Researcher: The target is the DUF4325 domain-containing protein from Lachnospiraceae, and the binder is a nanobody. Which surface does the nanobody cover?
Target sequence: MTIKLKSFVNDAASKTNGLKLKIKLDAALYKKENISVDFEGINKYAFPFFNHSFVLLATPYGFQEIEQIEFLNISEDGMVIYKESMENAKFISELDEKQKRDVERIVNSIFDEK
Starting nanobody, also the first current lead: QVQLVESGGGVVQTGDSLMLSCTVSGHTSSINAVGWFRQTPRKQREFVAAIFVKDDITIYGNSVKGRFTVSRDNAKNMVYLRMNSLKPEDTAVYFCAVKVKKNIYFNLPSEYDYWGQGTQVTVSS

Predicted structure:
């Protein structure tokens, strides 16, 4: 199954666009389909997109299964951002429970500035 | 602009301890976190540890957890990495780096805004 990003998003940079992709990926993964994601026409890439699509699905499906998803027409910059988002998520997932709680406090501190 | 200078590197034996220092100067009020990274030839920089200035929360890479401690002295604008129980695998150039960006990507070198020149640590067997 090939999911063409440009058919429903204009870029690969926002949380909102990431969540749109997540819904389509989740449906395909539930059906156990072989998945390709086609980035043709996508010129902007950022962490929020990947964090709210591939990374969110790594919890229920596992990193190994998510990393088997094939990419078509993704730029070198886009691939770097994807791999870095997955690297960050893997690092956090392997922390012990104390460090995971510390990361959660850091995240809350970022959004609770005074 | 922030300037960073590492010091304290050297040649030590397996099992030894060593303390690295990072002197931080310039516009320090914007700093969110200070990180330590290390690099061997032909490899990308590996995350070692970070300290977040707001709450002094510290996070460690799995390979150093329990052996290394990061701390800071705010009055002196110094950040320290105390390395205990050193192994040959810890041999690397160690860098301190400053993160101004406020996000969760503290283990990614690309997300750090200012870097020191590095200090060599060599652990002999």
């Amino acid at each position: 199954m090939t999911i063409k990003l440009k058919s429903f998003v204009n870029d690969a940079a926002s949380k909102t666009n990431g969540l749109k992709l997540k819904i389509k990926l989740d449906a395909a993964l539930y059906k156990k389909e072989n998945i390709s994601v086609d980035f043709e026409g996508i010129n902007k890439y950022a962490f929020p997109f990947f964090n709210h699509s591939f990374v969110l699905l790594a919890t229920p499906y596992g990193f190994q299964e998510i990393e088997q998803i094939e990419f078509l027409n993704i730029s070198e910059d886009g691939m770097v951002i994807y791999k870095e988002s997955m690297e960050n998520a893997k690092f956090i997932s392997e922390l012990d429970e104390k460090q995971k709680r510390d990361v959660e406090r850091i995240v809350n501190s970022i959004f609770d500035e005074k | 602009q922030v300037q960073l200078v590492e010091s304290g590197g050297g040649v030590v034996q397996t099992g030894d301890s060593l303390m690295l220092s990072c002197t931080v100067s310039g516009h320090t009020s914007s700093i969110n976190a200070v990180g330590w990274f290390r690099q061997t030839p032909r490899k990308q920089r590996e995350f070692v540890a970070a300290i977040f200035v707001k709450d002094d929360i510290t996070i460690y890479g799995n390979s150093v957890k329990g052996r290394f401690t990061v701390s800071r002295d705010n009055a002196k604008n110094m950040v320290y990495l105390r390395m205990n129980s050193l192994k040959p695998e810890d041999t690397a150039v160690y860098f301190c780096a400053v993160k101004v960006k406020k996000n969760i990507y503290f283990n990614l070198p690309s997300e750090y805004d200012y870097w020191g020149q590095g200090t060599q640590v060599t652990v002999s067997s």

Modeller: Mostly helical surface. A greasy strip, including target Phe47, Phe91, Val103, Ile106 and Val107, is edged by acids such as Glu84, Asp96 and Glu113. The binder's CDR3 lies along the strip, CDR2 covers one end, and framework Lys65 pairs with target Asp96. Residues are counted straight along each chain. Nothing here was measured in a lab: the structures are computed, and each effect is called from a prediction model's own scoring of the interface. A swap is carried forward only if it beats the current lead.

Researcher: Trial 1 is Phe106 to Val, in CDR3. Phe106 lies against target Phe91 and Val103. Which is predicted to bind more strongly, variant or lead?

Modeller: The current lead, so Phe106 stays. Val106 has no steady target contact, and neighbouring Ile104 loses its backbone hydrogen bond to target Asn88. Probably valine is too small to fill the space the aromatic ring held.

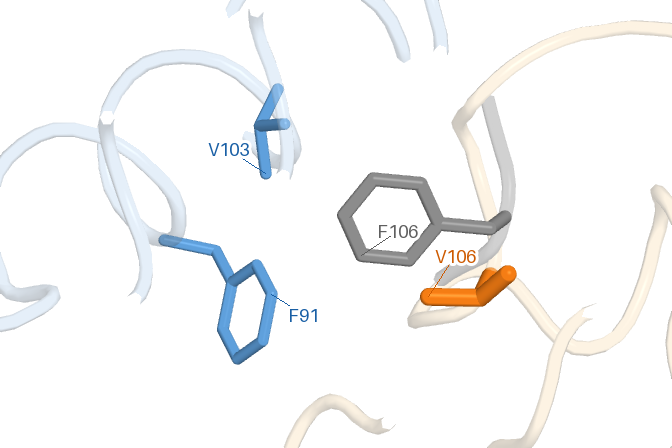
Phe106 to Val, with target Phe91 and Val103. These views use one predicted model apiece and draw its polar contacts as dashes; some don't hold up in repeat predictions, and the text doesn't count them.

Researcher: Trial 2 is Asn103 to Gly, early in CDR3, where Asn103 only grazes target Ile110. Is the variant predicted to bind more tightly?

Modeller: No, less tightly; the lead is unchanged. Gly103 makes only glancing contact with target Ile110 and Phe111, and Ile104's backbone bond to Asn88 goes again. Glycine's flexibility may loosen the loop, though the contacts don't prove it.

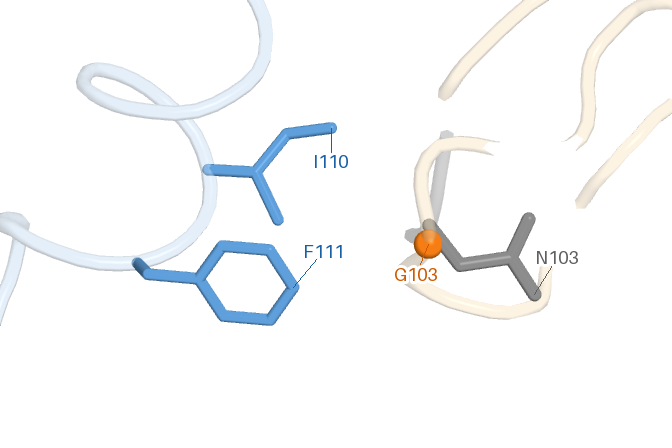
Asn103 to Gly, with target Ile110 and Phe111.

Researcher: Trial 3 is Asn107 to Leu. In CDR3, Asn107 hydrogen-bonds to target Asn88 and touches Phe91. What affinity change is expected?

Modeller: A decrease, so Asn107 remains. Leu107 still touches Phe91 but cannot make the side-chain hydrogen bond. Nearby, Ile59 loses target Gln99 and Leu108 loses Glu87. The bulkier, greasy side chain perhaps disturbs its neighbours.

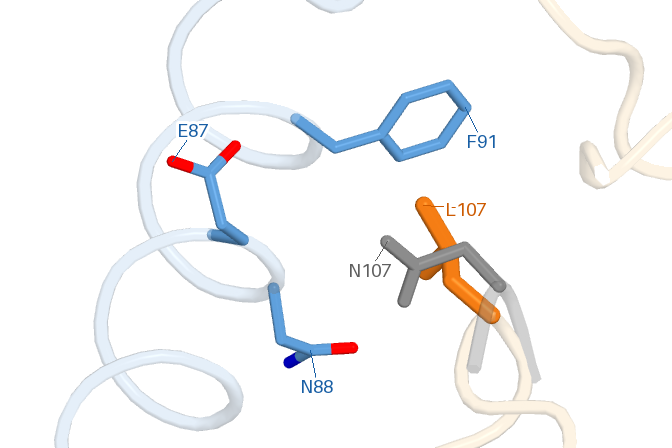
Asn107 to Leu, with target Glu87, Asn88 and Phe91.

Researcher: Trial 4 is Glu111 to Leu, at the end of CDR3, where Glu111 rests on target Phe47. Is it worth pursuing for binding?

Modeller: Not on the prediction: it binds worse, and Glu111 is kept. Leu111 rests on the same Phe47, so the contacts don't explain the loss. Losing a polar side chain may matter at this edge.

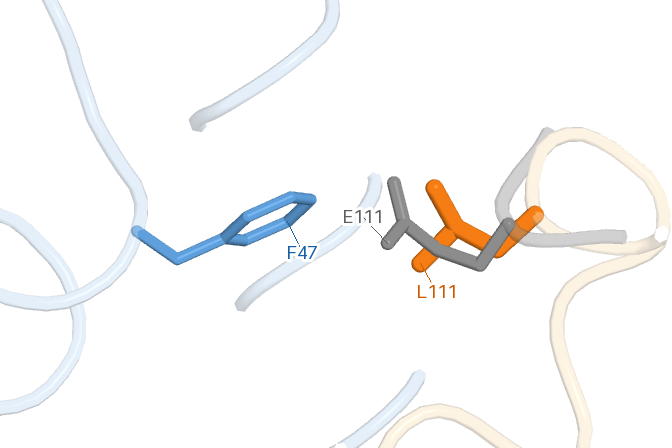
Glu111 to Leu, with target Phe47.

Researcher: Trial 5 is Leu108 to Phe. Leu108, in CDR3, sits against target Phe47, Glu84 and Glu87. Which one is modelled as the stronger binder?

Modeller: The current lead, by a wide margin. With Phe108 the model doesn't settle on a reliable placement, so there are no new contacts to read. The larger ring may simply not fit where leucine does.

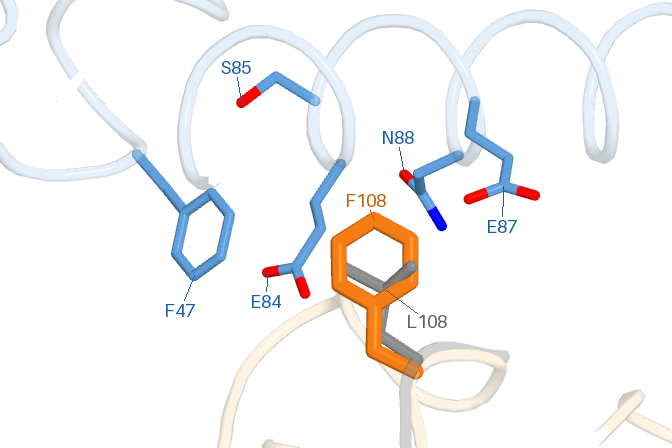
Leu108 to Phe, with target Phe47, Glu84, Ser85, Glu87 and Asn88.

Researcher: Trial 6 is Ser110 to Glu. Ser110, in CDR3, hydrogen-bonds to target Glu84. Does the variant come out as the tighter binder?

Modeller: No, the prediction is weaker binding, and Ser110 stays. The whole pose shifts: Glu110 now reaches target Pro48, Asn51 and His52, with a hydrogen bond to Asn51. Repulsion between a new acid and target Glu84 is a likely cause.

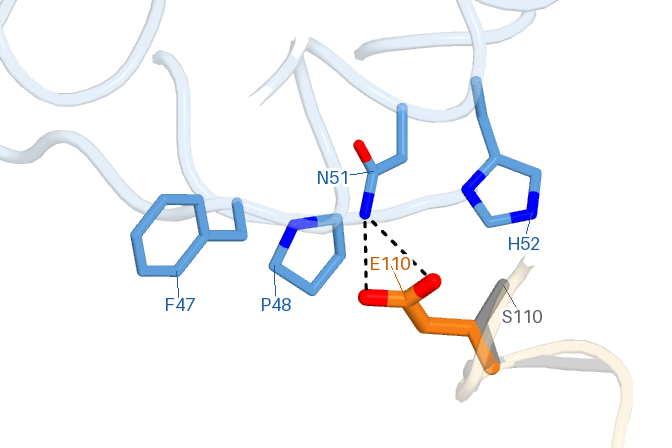
Ser110 to Glu, with target Phe47, Pro48, Asn51 and His52, the old binder laid onto the new pose.

Researcher: Trial 7 returns to Asn107, with its hydrogen bond to target Asn88 and its contact with Phe91, and makes it Pro. What is the expected affinity change?

Modeller: An increase, so Pro107 joins the current lead. It keeps Phe91 and gives up the hydrogen bond; Phe106 gains target Ile92. Ile104's backbone bond to Asn88 is lost here too, so that loss alone doesn't sink a design. Proline's stiffness may help hold the loop in shape.

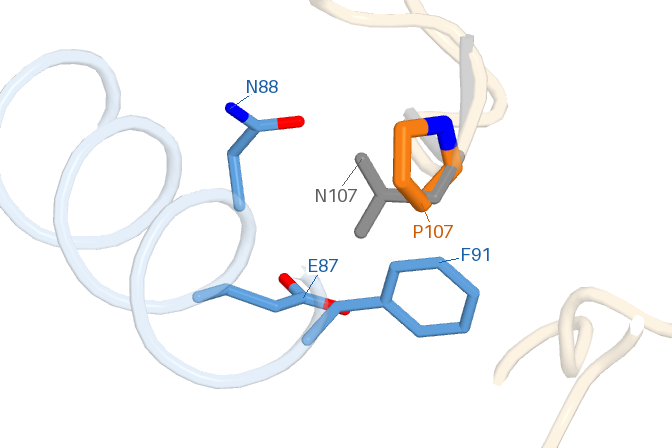
Asn107 to Pro, with target Glu87, Asn88 and Phe91.

Researcher: Trial 8 combines three CDR2 swaps: Phe52 to Ala, Lys54 to Gly and Ile59 to Val. Phe52 touches target Ile106, Lys54 hydrogen-bonds to Ser109, and Ile59 meets Phe91, Leu95, Gln99 and Ile106. Worth pursuing?

Modeller: No, binding is predicted to be far worse, and all three revert. Ala52 and Gly54 have no steady target contact, and Val59 keeps only Phe91. Smaller side chains probably leave this end poorly covered, but the trial can't say which swap costs most.

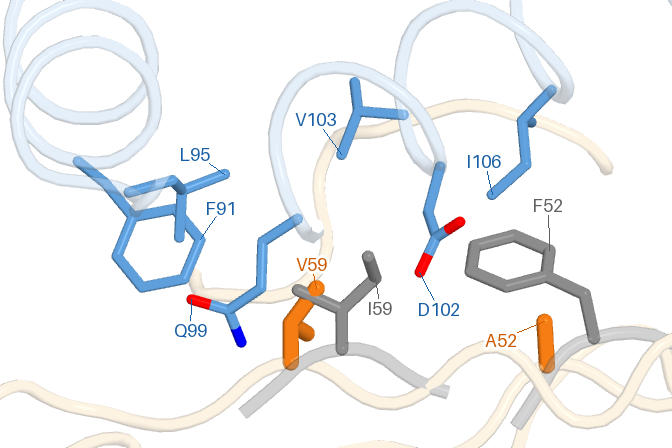
Ile59 to Val and Phe52 to Ala, with target Phe91, Leu95, Gln99, Asp102, Val103 and Ile106.

Researcher: Trial 9 joins Ile59 to Glu, Ile104 to Leu and Pro107 to Tyr. Ile59 has the contacts just described, Ile104 touches target Val107, and Pro107 touches Phe91. Which is the predicted stronger binder?

Modeller: The current lead, by far. The variant has no trustworthy pose, so its contacts can't be read. An acid at 59, near target Asp102, is a plausible problem, but the swaps aren't separated.

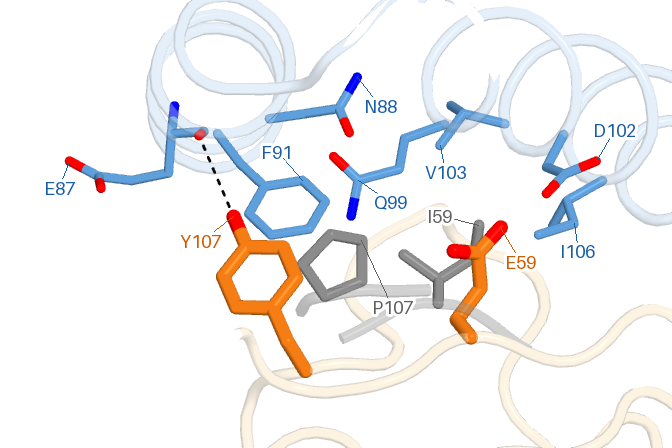
Ile59 to Glu and Pro107 to Tyr, with target Glu87, Asn88, Phe91, Gln99, Asp102, Val103 and Ile106.

Researcher: Trial 10 is Phe106 to Ile, where Phe106 now touches target Phe91, Ile92 and Val103. Is tighter binding predicted?

Modeller: Neither tighter nor looser; the two look equivalent, and Phe106 stays. Ile106 has only light contact with target Asn88, Val103 and Ile106. Elsewhere, Lys54 gains a salt bridge with Glu113, which might offset the loss. Isoleucine is also larger than the valine of trial 1.

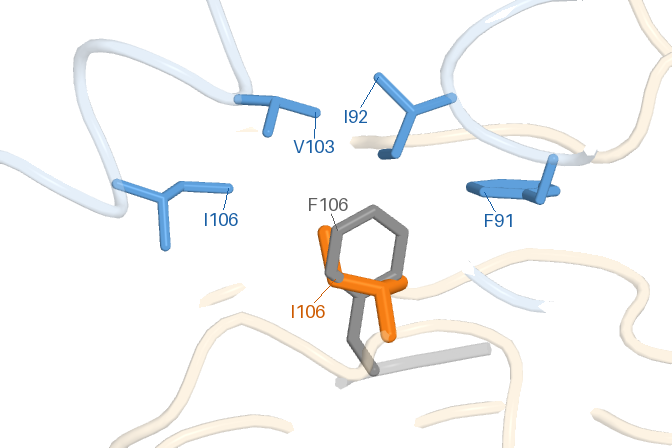
Phe106 to Ile, with target Phe91, Ile92, Val103 and Ile106.

Researcher: Trial 11 puts that same Phe106 to Ile beside Ile104 to Leu and Pro107 to Thr. The old residues touch Phe91, Ile92 and Val103 (Phe106), Val107 (Ile104) and Phe91 (Pro107). What affinity change is expected?

Modeller: A large decrease; none is kept. Yet CDR3 gains contacts: all three new residues make backbone hydrogen bonds to target Asn88, and Leu104 reaches Val103, Ile106 and Val107. CDR2 and its surroundings lose some, including Tyr60's backbone bond to Gln99. Since Ile106 alone was neutral, the trouble probably involves the other two swaps.

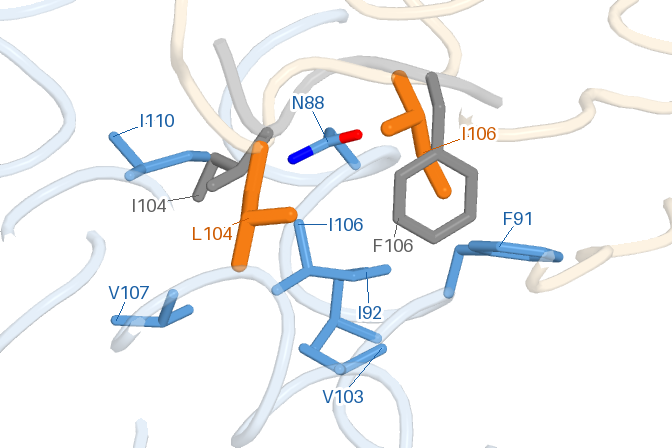
Ile104 to Leu and Phe106 to Ile, with target Asn88, Phe91, Ile92, Val103, Ile106, Val107 and Ile110.

Researcher: Trial 12 is Glu111 to Gln, with Glu111 still resting on target Phe47. Is it worth pursuing for binding?

Modeller: Yes, it is predicted to bind better, and Gln111 enters the current lead. The listed contact, Phe47, is unchanged. Glutamine drops a negative charge near acidic Glu84 yet stays polar, unlike the leucine of trial 4, which may be why it suits this edge.

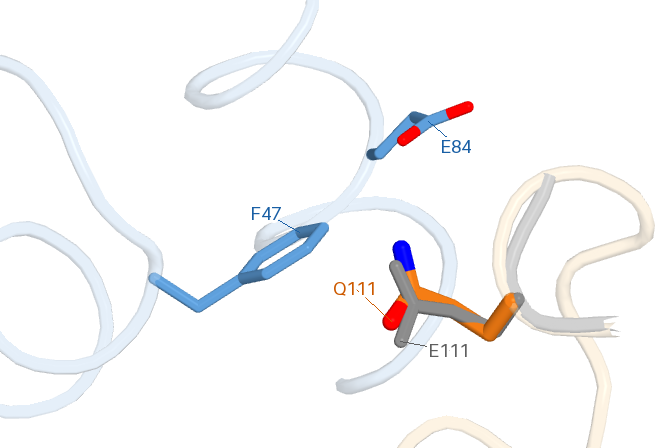
Glu111 to Gln, with target Phe47 and Glu84.

Researcher: Trial 13 makes Lys102 to Tyr, Leu108 to Asn and Ser110 to Arg. Lys102 has a salt bridge with target Glu113, Leu108 touches Phe47, Glu84, Glu87 and Asn88, and Ser110 hydrogen-bonds to Glu84. Which binds more strongly in the prediction?

Modeller: The current lead, by a large margin. Arg110 does form a salt bridge with Glu84, Asn108 hydrogen-bonds to it, and Tyr102 touches Ile106, Ser109 and Ile110. The new polar links apparently don't repay what is lost, perhaps including leucine's greasy contact with Phe47.

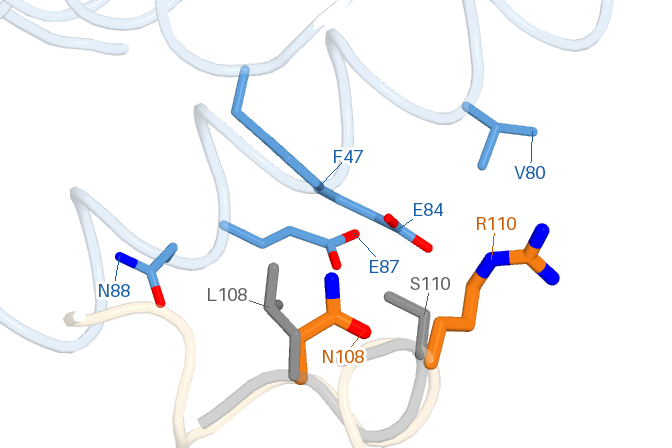
Leu108 to Asn and Ser110 to Arg, with target Phe47, Val80, Glu84, Glu87 and Asn88.

Researcher: Trial 14 trims CDR3: Ile104 to Gly, Tyr105 to Leu and Leu108 to Ala. Ile104 touches target Val107; Tyr105 touches Phe47, Asn51 and Asn88, with a hydrogen bond to Asn51; Leu108 is as before. Does the model make it a tighter binder?

Modeller: No, a less tight one, and the lead holds. Gly104 has only slight contact, Leu105 keeps Phe47 and Asn88 without the hydrogen bond, and Ala108 touches nothing steadily. Lost side-chain bulk is the likely theme, with no single swap to blame.

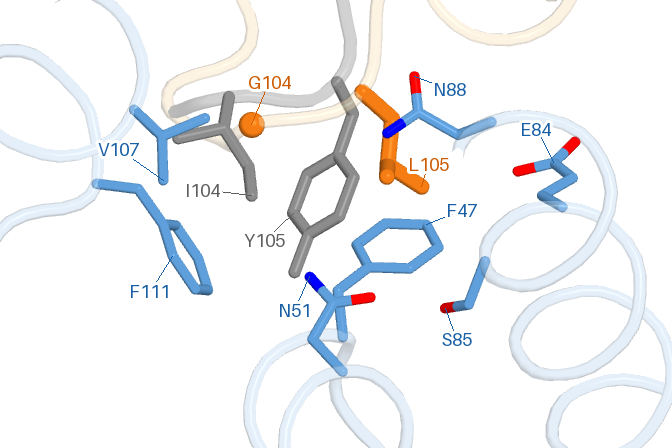
Tyr105 to Leu and Ile104 to Gly, with target Phe47, Asn51, Glu84, Ser85, Asn88, Val107 and Phe111.

Researcher: Trial 15 is Lys102 to Arg, where Lys102 pairs with target Glu113. What is the expected affinity change?

Modeller: None to speak of, so Lys102 stays. Arg102 keeps the salt bridge, as expected when one positive charge replaces another.

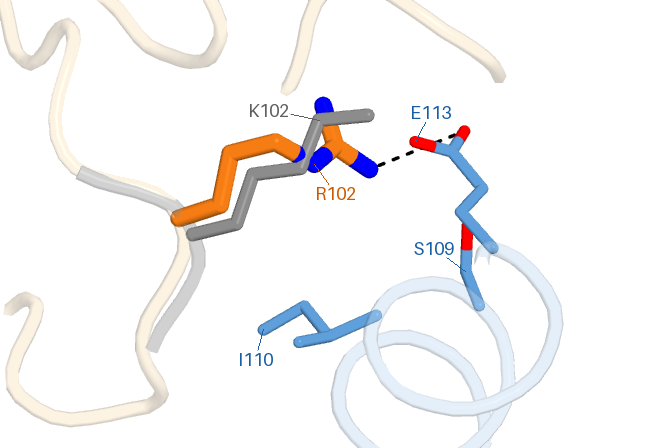
Lys102 to Arg, with target Ser109, Ile110 and Glu113.

Researcher: Trial 16 repeats Lys102 to Arg and adds Asp55 to Glu in CDR2 and Ile104 to Tyr. Asp55 has no steady target contact, Lys102 pairs with Glu113, and Ile104 touches Val107. Worth pursuing?

Modeller: Yes, the prediction is better binding, and all three enter the current lead. Glu55 reaches Ile106 and hydrogen-bonds to Ser109, despite lying near like-charged Glu113. Tyr104 touches Ile92 and Val107 and hydrogen-bonds to Asn51. Arg102 keeps its salt bridge and adds Ser109 and Ile110. Since Arg102 alone was neutral, the longer Glu55 and larger Tyr104 probably matter, alone or together.

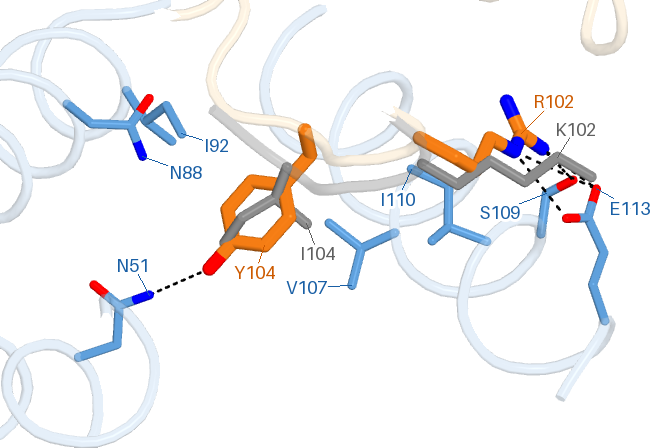
Ile104 to Tyr and Lys102 to Arg, with target Asn51, Asn88, Ile92, Val107, Ser109, Ile110 and Glu113.

Researcher: Trial 17 is Ile59 to Lys. Ile59 now touches target Leu95, Asp102, Val103 and Ile106. Which is the stronger binder on prediction?

Modeller: The current lead, by far. No dependable pose emerges for Lys59, so any contact with Asp102 is unknown. A charged side chain probably sits poorly among Leu95, Val103 and Ile106.

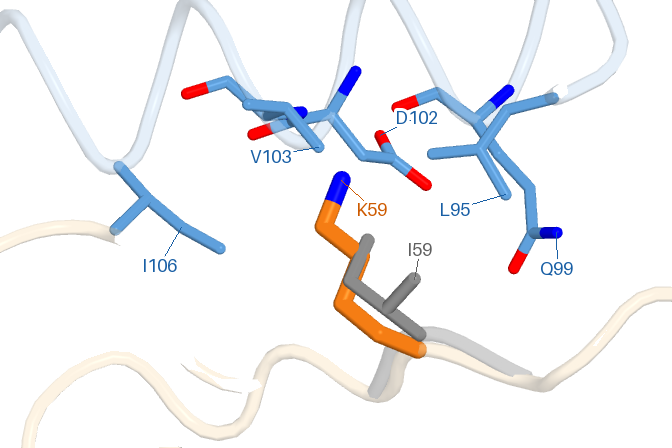
Ile59 to Lys, laid onto the earlier design's pose, with target Leu95, Gln99, Asp102, Val103 and Ile106.

Researcher: Trial 18 is Ile57 to Trp, in CDR2, where Ile57 touches target Asp102, Arg105 and Ile106. Is the variant predicted to bind more tightly?

Modeller: No, just as tightly, so Ile57 stays. Trp57 trades Arg105 for Val103. Around it, Phe52 moves from Ile106 to Phe111 and Lys54 loses its salt bridge with Glu113. Gains and losses may roughly cancel.

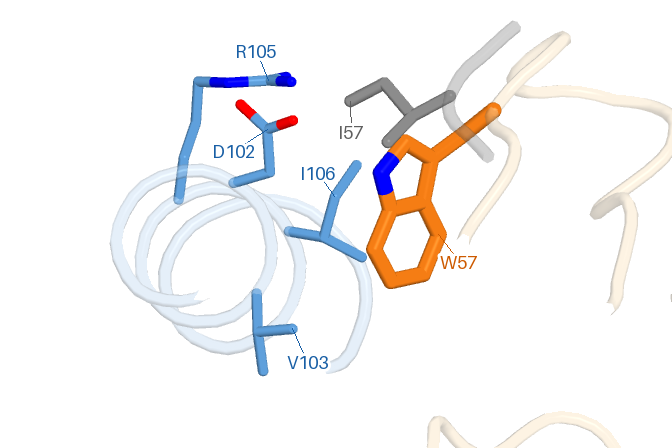
Ile57 to Trp, with target Asp102, Val103, Arg105 and Ile106.

Researcher: Which design is best overall?

Modeller: The lead from trial 16, carrying Asp55 to Glu, Lys102 to Arg, Ile104 to Tyr, Asn107 to Pro and Glu111 to Gln. It is predicted to bind far better than the start, with a confidently modelled interface.
Final nanobody: QVQLVESGGGVVQTGDSLMLSCTVSGHTSSINAVGWFRQTPRKQREFVAAIFVKEDITIYGNSVKGRFTVSRDNAKNMVYLRMNSLKPEDTAVYFCAVKVKRNYYFPLPSQYDYWGQGTQVTVSS

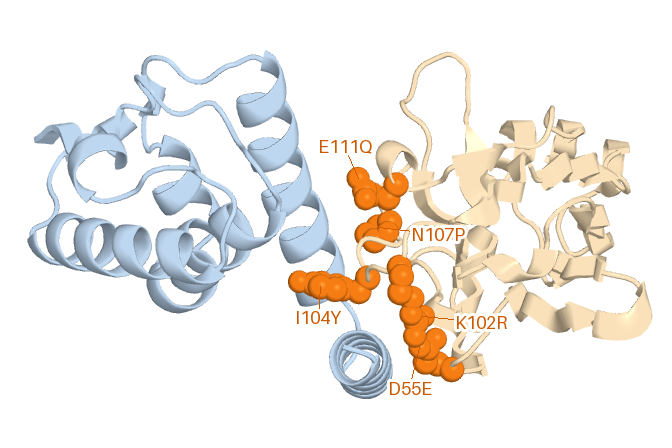
The whole final complex, target pale blue and binder pale orange, with the side chains that differ from the start as orange spheres.

Researcher: So what does this target want from a binder?

Modeller: The predictions favor greasy side chains of the right size over the strip. Leu108 suits the Phe47 end: phenylalanine there fails badly, and asparagine and alanine appear only in losing combinations. At 106, phenylalanine or isoleucine serves, but valine falls short. Ile59 should stay greasy, since lysine is strongly disfavored; position 57 accepts isoleucine or tryptophan.

Polar groups belong at the edges. A positive charge at 102, lysine or arginine, faces Glu113. Ser110 suits Glu84, where an added acid hurts and arginine came only in a losing trio. At 111, neutral, polar glutamine beats glutamate, while leucine loses to it. Proline is the best residue tried at 107. Tyr104 and Glu55 look promising, but they were tested only together with Arg102.

What to avoid is extra acid near Glu84, charge in the greasy centre, and the assumption that more contacts mean better binding: trial 11 gained several and still fell far behind.